Student: The target's only cysteine sits in a loop at the binding site. The target is a DJ-1/PfpI family protein from Neorhizobium, with this sequence: MVNPDKLRLDPKALALVRGYVAAGKPVASICHGPRLLVEADVLPGRRATAWYSIRTDLKNVGATIVDEEVVLDGNIITSRMPSDLPAFNRAIVAALRTERKGTTSRRVLQKEVA

The starting minibinder reads: LPSGEGPIIVISAGMPEKEIERIRRSLRDFIKRELKDEDDKIEIERKLIESGILPGNGEIFSKHQ

Co-folded model of the target and the binder:
Amino acid sequence: MVNPDKLRLDPKALALVRGYVAAGKPVASICHGPRLLVEADVLPGRRATAWYSIRTDLKNVGATIVDEEVVLDGNIITSRMPSDLPAFNRAIVAALRTERKGTTSRRVLQKEVA
Amino acid sequence: LPSGEGPIIVISAGMPEKEIERIRRSLRDFIKRELKDEDDKIEIERKLIESGILPGNGEIFSKHQ
């Protein structure tokens, strides 16, 4: 778990987020956590949500704000508050299952980097 | 910081330490109730452990409380 209030300027945390998003790996963020996504600049053109007090920050960097329990846009999963945890967790599990079920004949070649 | 080894990262902020544990319990409960295939349960739990979201073998408070 990452606390973005302490990590918003941490280049390692930002690089980790950017790397996961670019690789198509799931990134899930809830409450104020999406502030780290703002700092990582991965939200332009994406649908997302967050704790209501920071939603304008997301909008200002090019996200489309959606007021729902969970918002899925590709590999980015966002939620608003702790009462959204059931929907948030369902999306996390679904994303992990899709990675397994989406395996094709080409997956072996991509995993074997050398 | 997550090690960058796992299949997923979860970013939580403005949530005290007890809320992080609530995420873990909710995920564990969801897996038990909603996944019917035992191989699915094992695989999902393994991925969550690799990502640092669930604690490793045994118990919620194994290693490094």
């Amino acid at each position: 778990m990452v606390n973005p209030d302490k990590l918003r300027l941490d280049p390692k945390a930002l690089a980790l987020v950017r790397g996961y998003v670019a690789a198509g790996k799931p990134v899930a963020s809830i409450c104020h956590g999406p502030r780290l996504l703002v700092e990582a600049d991965v939200l332009p053109g994406r649908r997302a949500t967050a704790w209501y007090s920071i939603r304008t920050d997301l909008k200002n960097v090019g996200a489309t704000i959606v007021d729902e329990e969970v918002v899925l846009d590709g590999n980015i999963i966002t939620s608003r508050m702790p009462s959204d945890l059931p929907a948030f967790n369902r999306a996390i599990v679904a994303a992990l299952r899709t990675e397994r079920k989406g395996t094709t004949s080409r997956r072996v070649l991509q995993k074997e980097v050398a | 910081l997550p090690s960058g080894e796992g299949p997923i990262i979860v970013i939580s902020a403005g949530m005290p330490e007890k809320e992080i544990e609530r995420i873990r319990r909710s995920l564990r409960d969801f897996i038990k109730r909603e996944l019917k295939d035992e191989d699915d349960k094992i695989e999902i739990e393994r991925k969550l452990i690799e990502s640092g979201i669930l604690p490793g073998n045994g118990e919620i408070f194994s290693k490094h409380q």

How does it sit near that cysteine?

Tutor: Binder M15 rests on it, at target C31. The binder's strand pairs with target residues 26 to 30, and its two helices meet the target helix around L96. Every structure and binding effect here is computed, not measured. Each round is compared with the parent sequence, the best design so far.

Student: With A13I and K47M, would the binder hold on more firmly?

Tutor: Yes, the prediction is firmer, and both substitutions enter the parent sequence. Binder residue 13, in a loop, trades target N3 and P4 for L7. In the second helix, K47 hydrogen-bonded to the target's L96 backbone but lay near the like charge of R100; neutral M47 lies against L96, E99 and R100. Binder D40 also gains a salt bridge to R100. Less repulsion may help, though neither substitution is isolated.

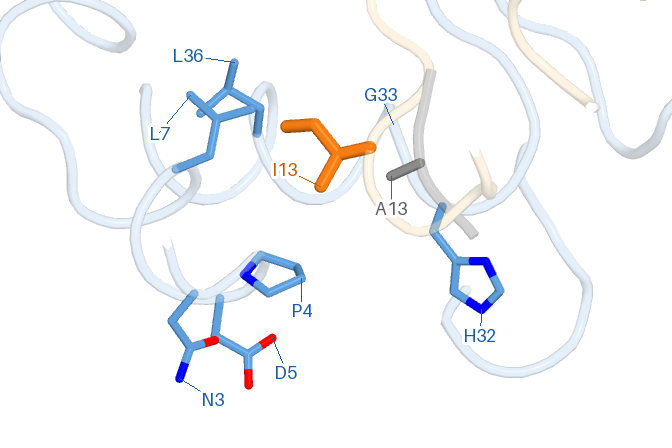
A13I near target N3, P4 and L7, with the old side chain gray, the new one orange and target residues blue. The close-ups each come from a single predicted structure, whose polar contacts are dashed; some don't hold up in repeat predictions, and the text doesn't count them.

Student: Does the variant with S12G and L35F gain or lose affinity?

Tutor: It loses a great deal of predicted affinity. In the binder's loops, S12 grazed target I30 and L35 rested on V93. The variant has no reliable placement, so contacts cannot explain the loss.

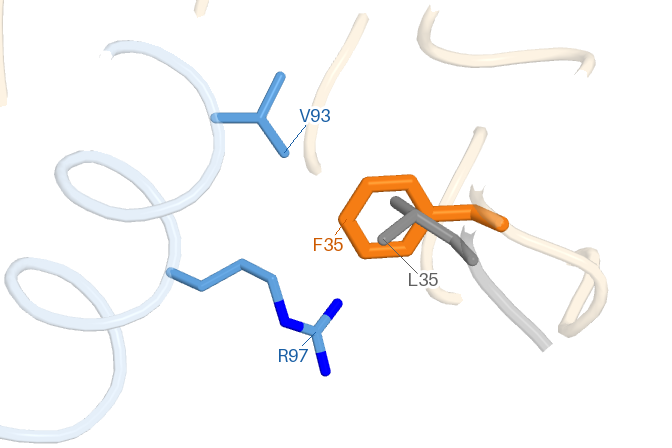
L35F with target V93 and R97.

Student: Do I11D and E19Y affect binding?

Tutor: They seem to: predicted binding weakens, and the position becomes uncertain. Binder E19 only brushed target P82, but strand residue I11 paired with the A28 and I30 backbone and nestled against S29, G33 and L36. A charge plausibly suits that snug spot poorly.

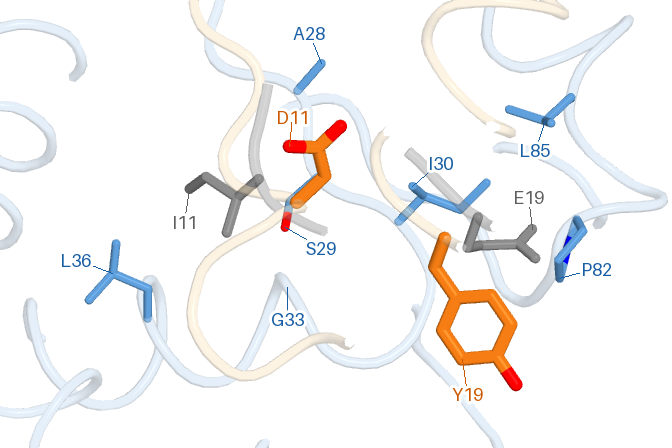
I11D and E19Y with target I30, L36 and P82.

Student: After I11S and S26K, how well does it bind?

Tutor: Far less well, by prediction, with no dependable arrangement. Serine removes most of binder I11's nonpolar bulk. In the first helix, lysine replaces a serine that touched target L85 and hydrogen-bonded to N89. Either could be responsible.

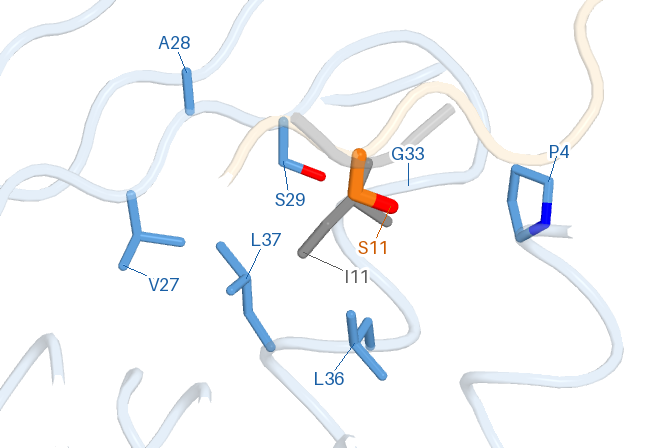
I11S with target S29, G33 and L36.

Student: What are E5D and L27Y likely to do?

Tutor: Likely diminish binding, the computation says. Binder E5 hardly reached target Y20, while L27 leaned on N89 from the first helix. Tyrosine may crowd that spot, but the new complex is too uncertain to tell.

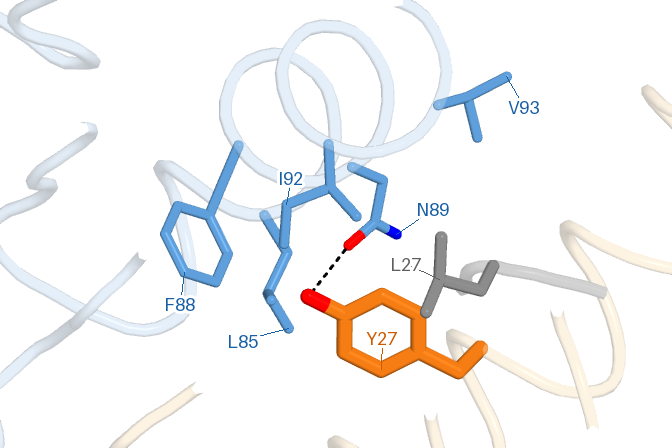
L27Y with target N89, I92 and V93.

Student: Would G4F and P7E give a firmer hold?

Tutor: No, a weaker one is predicted. In the binder's opening loop, G4 skimmed target L16 and Y20, and F4 finds no lasting partner. P7 lay on target L96, whereas E7 sits near E99, probably bringing repulsion in place of packing.

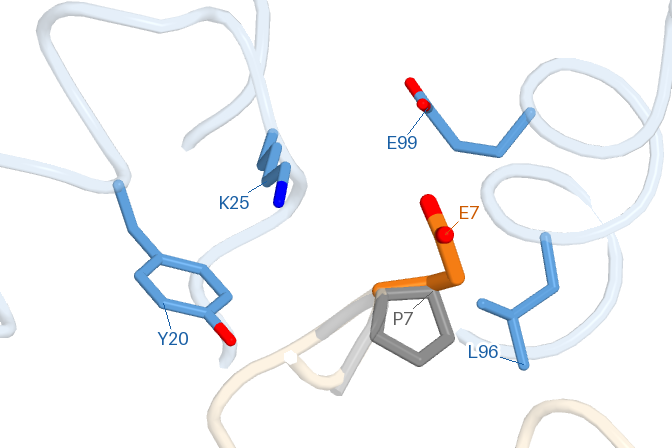
P7E with target L96 and E99.

Student: Do P7F and I11F gain or lose affinity?

Tutor: They lose predicted affinity. Binder F7 touches target P26 as well as L96, but F11 loses the backbone pairing and only grazes I30 and G33. The binder shifts, and its G6 loses hydrogen bonds to target Y20 and K25. The ring at 11 may be too bulky.

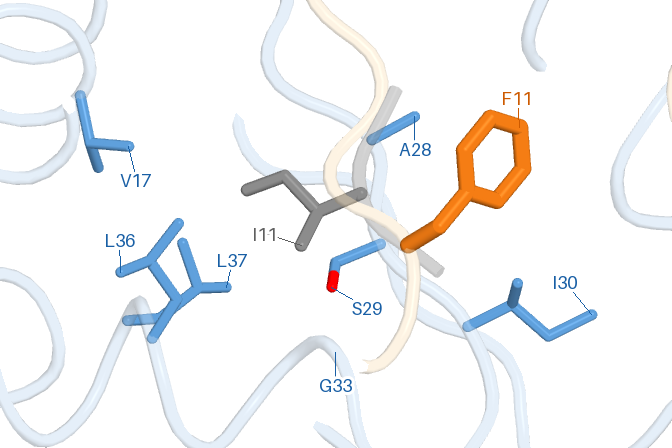
I11F with target I30, G33 and L36.

Student: Do I9M and S26G affect binding?

Tutor: Apparently so: modelled binding improves, and both join the parent sequence. Binder M9 keeps isoleucine's strand pairing and its contacts with target L16, V17, Y20 and V27. G26 gives up L85 and the hydrogen bond to N89, but binder I23 gains a backbone hydrogen bond to N89, and L27 reaches I92. Perhaps the helix settles closer, though the credit cannot be divided.

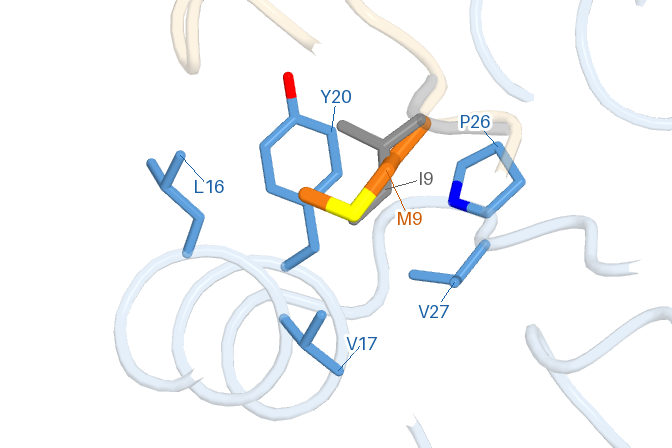
I9M with target L16, V17, Y20 and V27.

Student: How well does it bind after M47I?

Tutor: Much less well, in the prediction. Isoleucine keeps target L96 but loses E99 and R100, and binder P7 slips off L96. Both side chains are nonpolar, so methionine's length and flexibility probably matter.

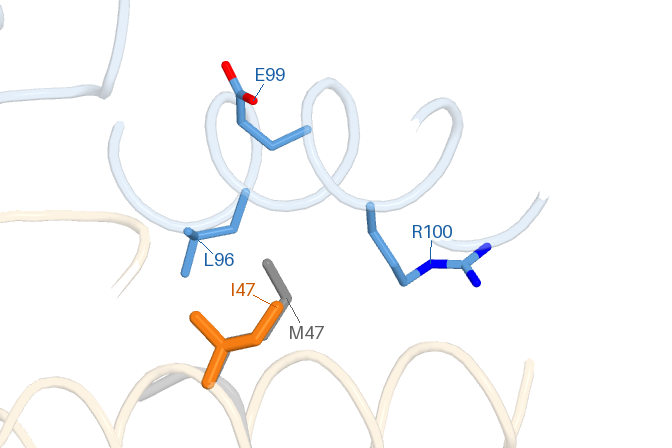
M47I with target L96, E99 and R100.

Student: What should I expect from I8R and I44L?

Tutor: Sharply diminished binding is expected, with no trustworthy placement. Binder I8 sat among target P26, I92 and L96, and I44 against L96 and R97. Arginine in that greasy patch is the likelier culprit, but that is inference.

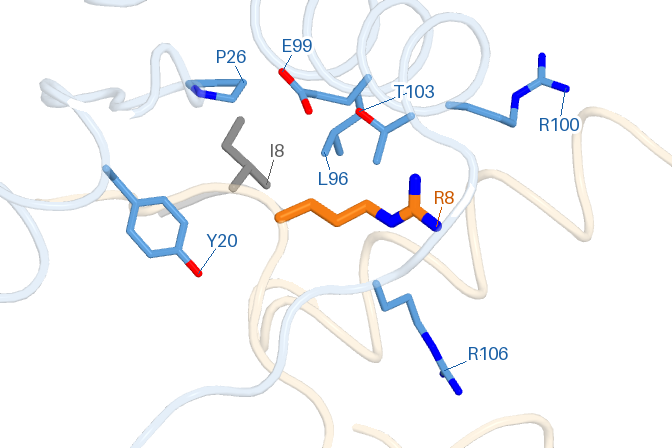
I8R with target P26 and L96.

Student: Would D40E make it hold more firmly?

Tutor: Yes, more firmly as modelled, and the parent sequence takes it. Aspartate in the binder's second helix already formed salt bridges with target R97 and R100. Glutamate keeps both and also packs against these arginines, presumably thanks to its extra methylene.

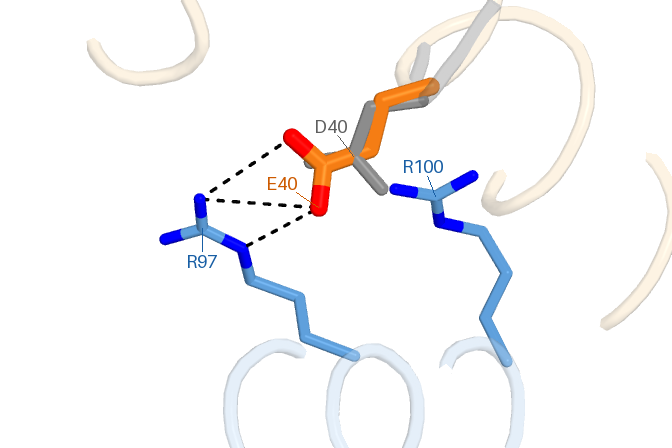
D40E with target R97 and R100.

Student: Is affinity gained or lost with L27Y and E40D?

Tutor: Lost, and heavily, by computation. Binder Y27 hydrogen-bonds to target N89 and trades I92 for V93, while I23 loses its bond to N89. D40 keeps the salt bridges without the packing, undoing an earlier gain, so tyrosine cannot take all the blame.

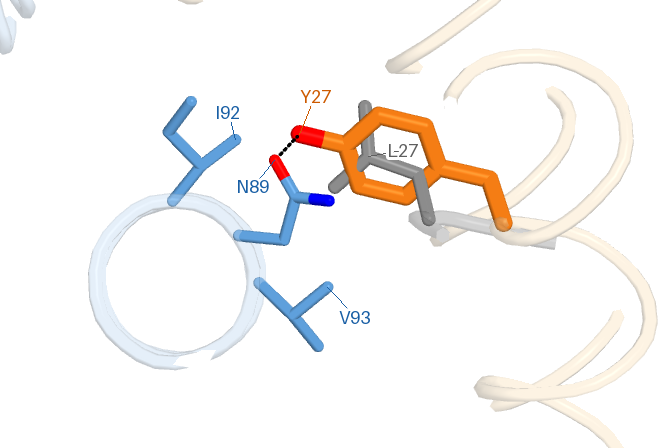
L27Y with target N89, I92 and V93.

Student: Do M9I and I13E make a difference?

Tutor: They seem to: predicted binding weakens greatly. Binder I13 touched target L7 and paired with the H32 and G33 backbone; E13 meets R8 instead. The binder shifts, and residue 9 leaves its strand pairing for target F88 and I92. Isoleucine paired well there earlier, which casts suspicion on the glutamate.

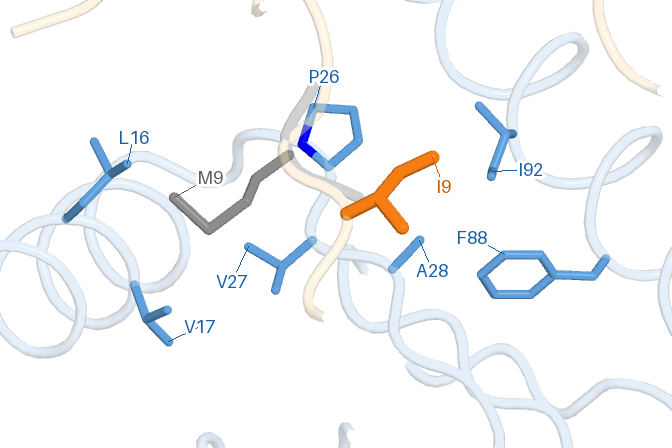
M9I with target L16, V17, F88 and I92.

Student: After M9P and M47K, how well does it bind?

Tutor: Far less well, as computed. Proline lacks the backbone NH used in strand pairing, which may be why the binder moves and P9 merely brushes target Y20 and P26. Binder K47 regains its hydrogen bond to L96 but gives up packing on E99 and R100.

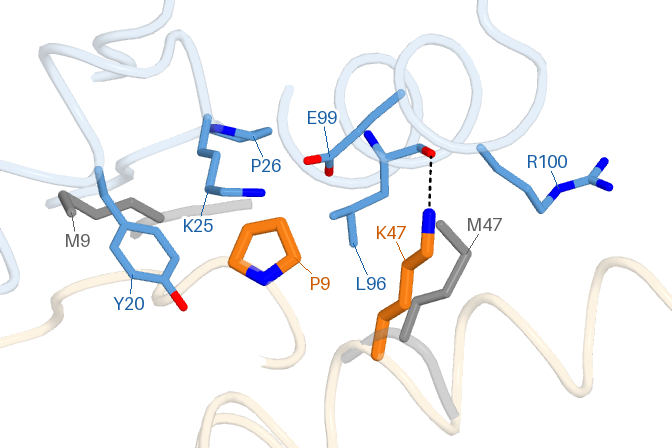
M9P and M47K with target Y20, P26, L96 and R100, the old binder laid onto the new pose.

Student: What are I23V and L48Y likely to do?

Tutor: Likely cut binding substantially, the model suggests. Binder V23 keeps target L85 but loses the backbone hydrogen bond to N89, and E19 leaves P82. In the second helix, L48 rested on target L96, which Y48 scarcely reaches. Either substitution could matter.

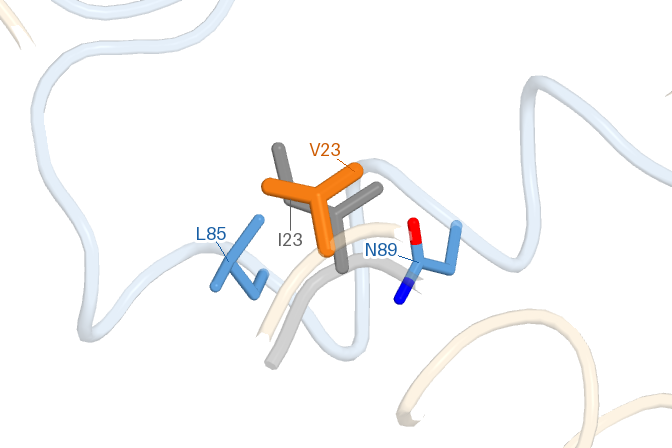
I23V with target L85 and N89.

Student: With P7L and E40D, would the hold be firmer?

Tutor: No, it is predicted to be much weaker. Binder L7 skims several target residues, including K25 and L96, without proline's steady contact on L96. D40 again sheds the packing against R97 and R100, so leucine's share is unclear.

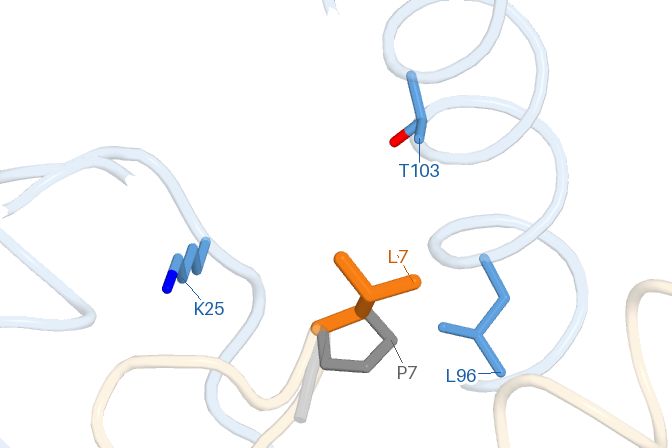
P7L with target K25 and L96.

Student: Does I8T gain or lose affinity?

Tutor: It loses predicted affinity. Threonine keeps target L96 but drops P26 and I92. Binder G6 also loses its hydrogen bond to K25, and M9 its contact with V27. A smaller, more polar side chain apparently anchors this stretch less well.

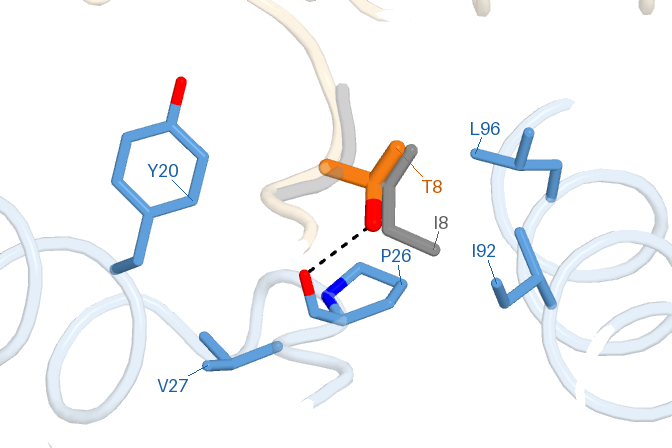
I8T with target P26, I92 and L96.

Student: Do I23Y and E43Y affect binding?

Tutor: They appear to: modelled binding weakens severely. Binder Y23 spreads over target L85, F88, N89 and I92 but loses the backbone hydrogen bond, and L27 leaves I92. Y43 touches target R100 as glutamate did, yet binder E40 loses its salt bridge there. The added bulk may displace useful neighbors.

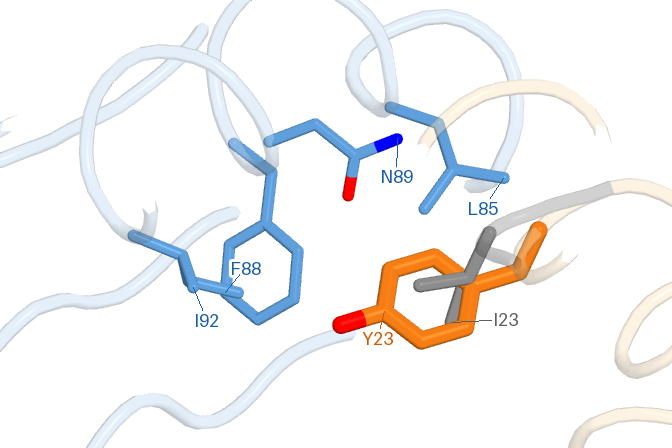
I23Y with target L85, F88, N89 and I92.

Student: After S12M and I23A, how well does it bind?

Tutor: Probably better, according to the prediction, and both substitutions are kept. Binder M12 packs against target I30, which serine only grazed. A23 retains L85 and the backbone hydrogen bond to N89, and binder M15 now reaches L85. The added nonpolar contact may help, but neither substitution is tested alone.

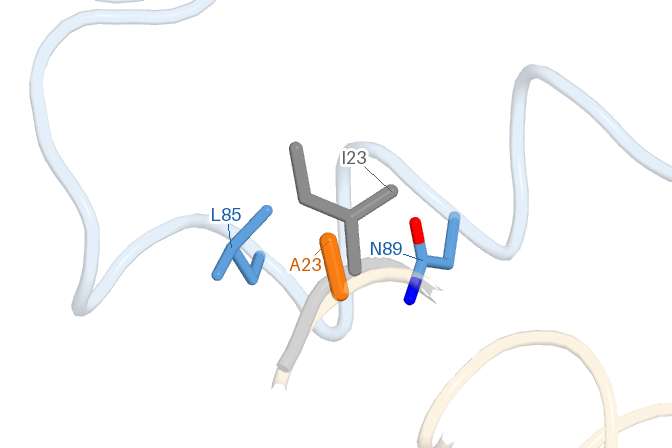
I23A with target L85 and N89.

Student: Which design comes out best overall?

Tutor: That one, with S12M, A13I, I9M, I23A, S26G, D40E and K47M. Its modelled interface is confident, and its predicted binding far exceeds the start's: LPSGEGPIMVIMIGMPEKEIERARRGLRDFIKRELKDEDEKIEIERMLIESGILPGNGEIFSKHQ

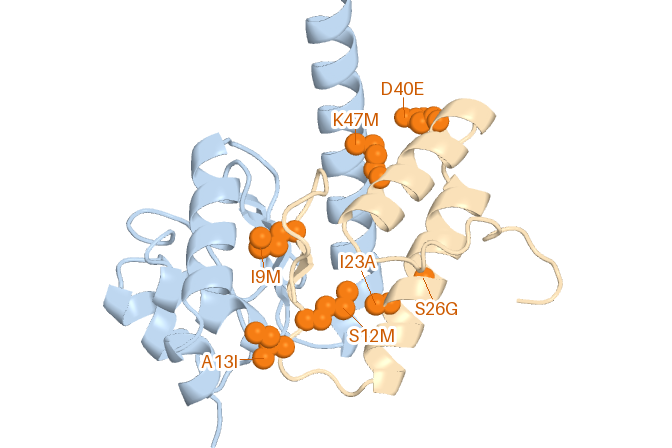
The final complex, target pale blue and binder pale orange, with side chains that differ from the start as orange spheres.

Student: So what does this target want from a binder?

Tutor: The predictions favor intact backbone pairing, from binder 9 and 11 to target P26, A28 and I30, and from binder 13 to H32 and G33. Around it they favor nonpolar side chains: proline at 7, isoleucine at 8, 11 and 13, and methionine at 9 and 12. Facing target L85 and N89, small residues at binder 23 and 26 fit, with leucine at 27. The second helix does best with nonpolar 44 and 48 on target L96, a long, neutral methionine at 47, and glutamate at 40 between R97 and R100.

They disfavor threonine at binder 8, isoleucine at 47 and aspartate at 40. With less certainty, since these came in paired substitutions, they argue against charges at 7, 8, 11 and 13, proline in the strand, and bulky rings at 11, 23, 27 and 48.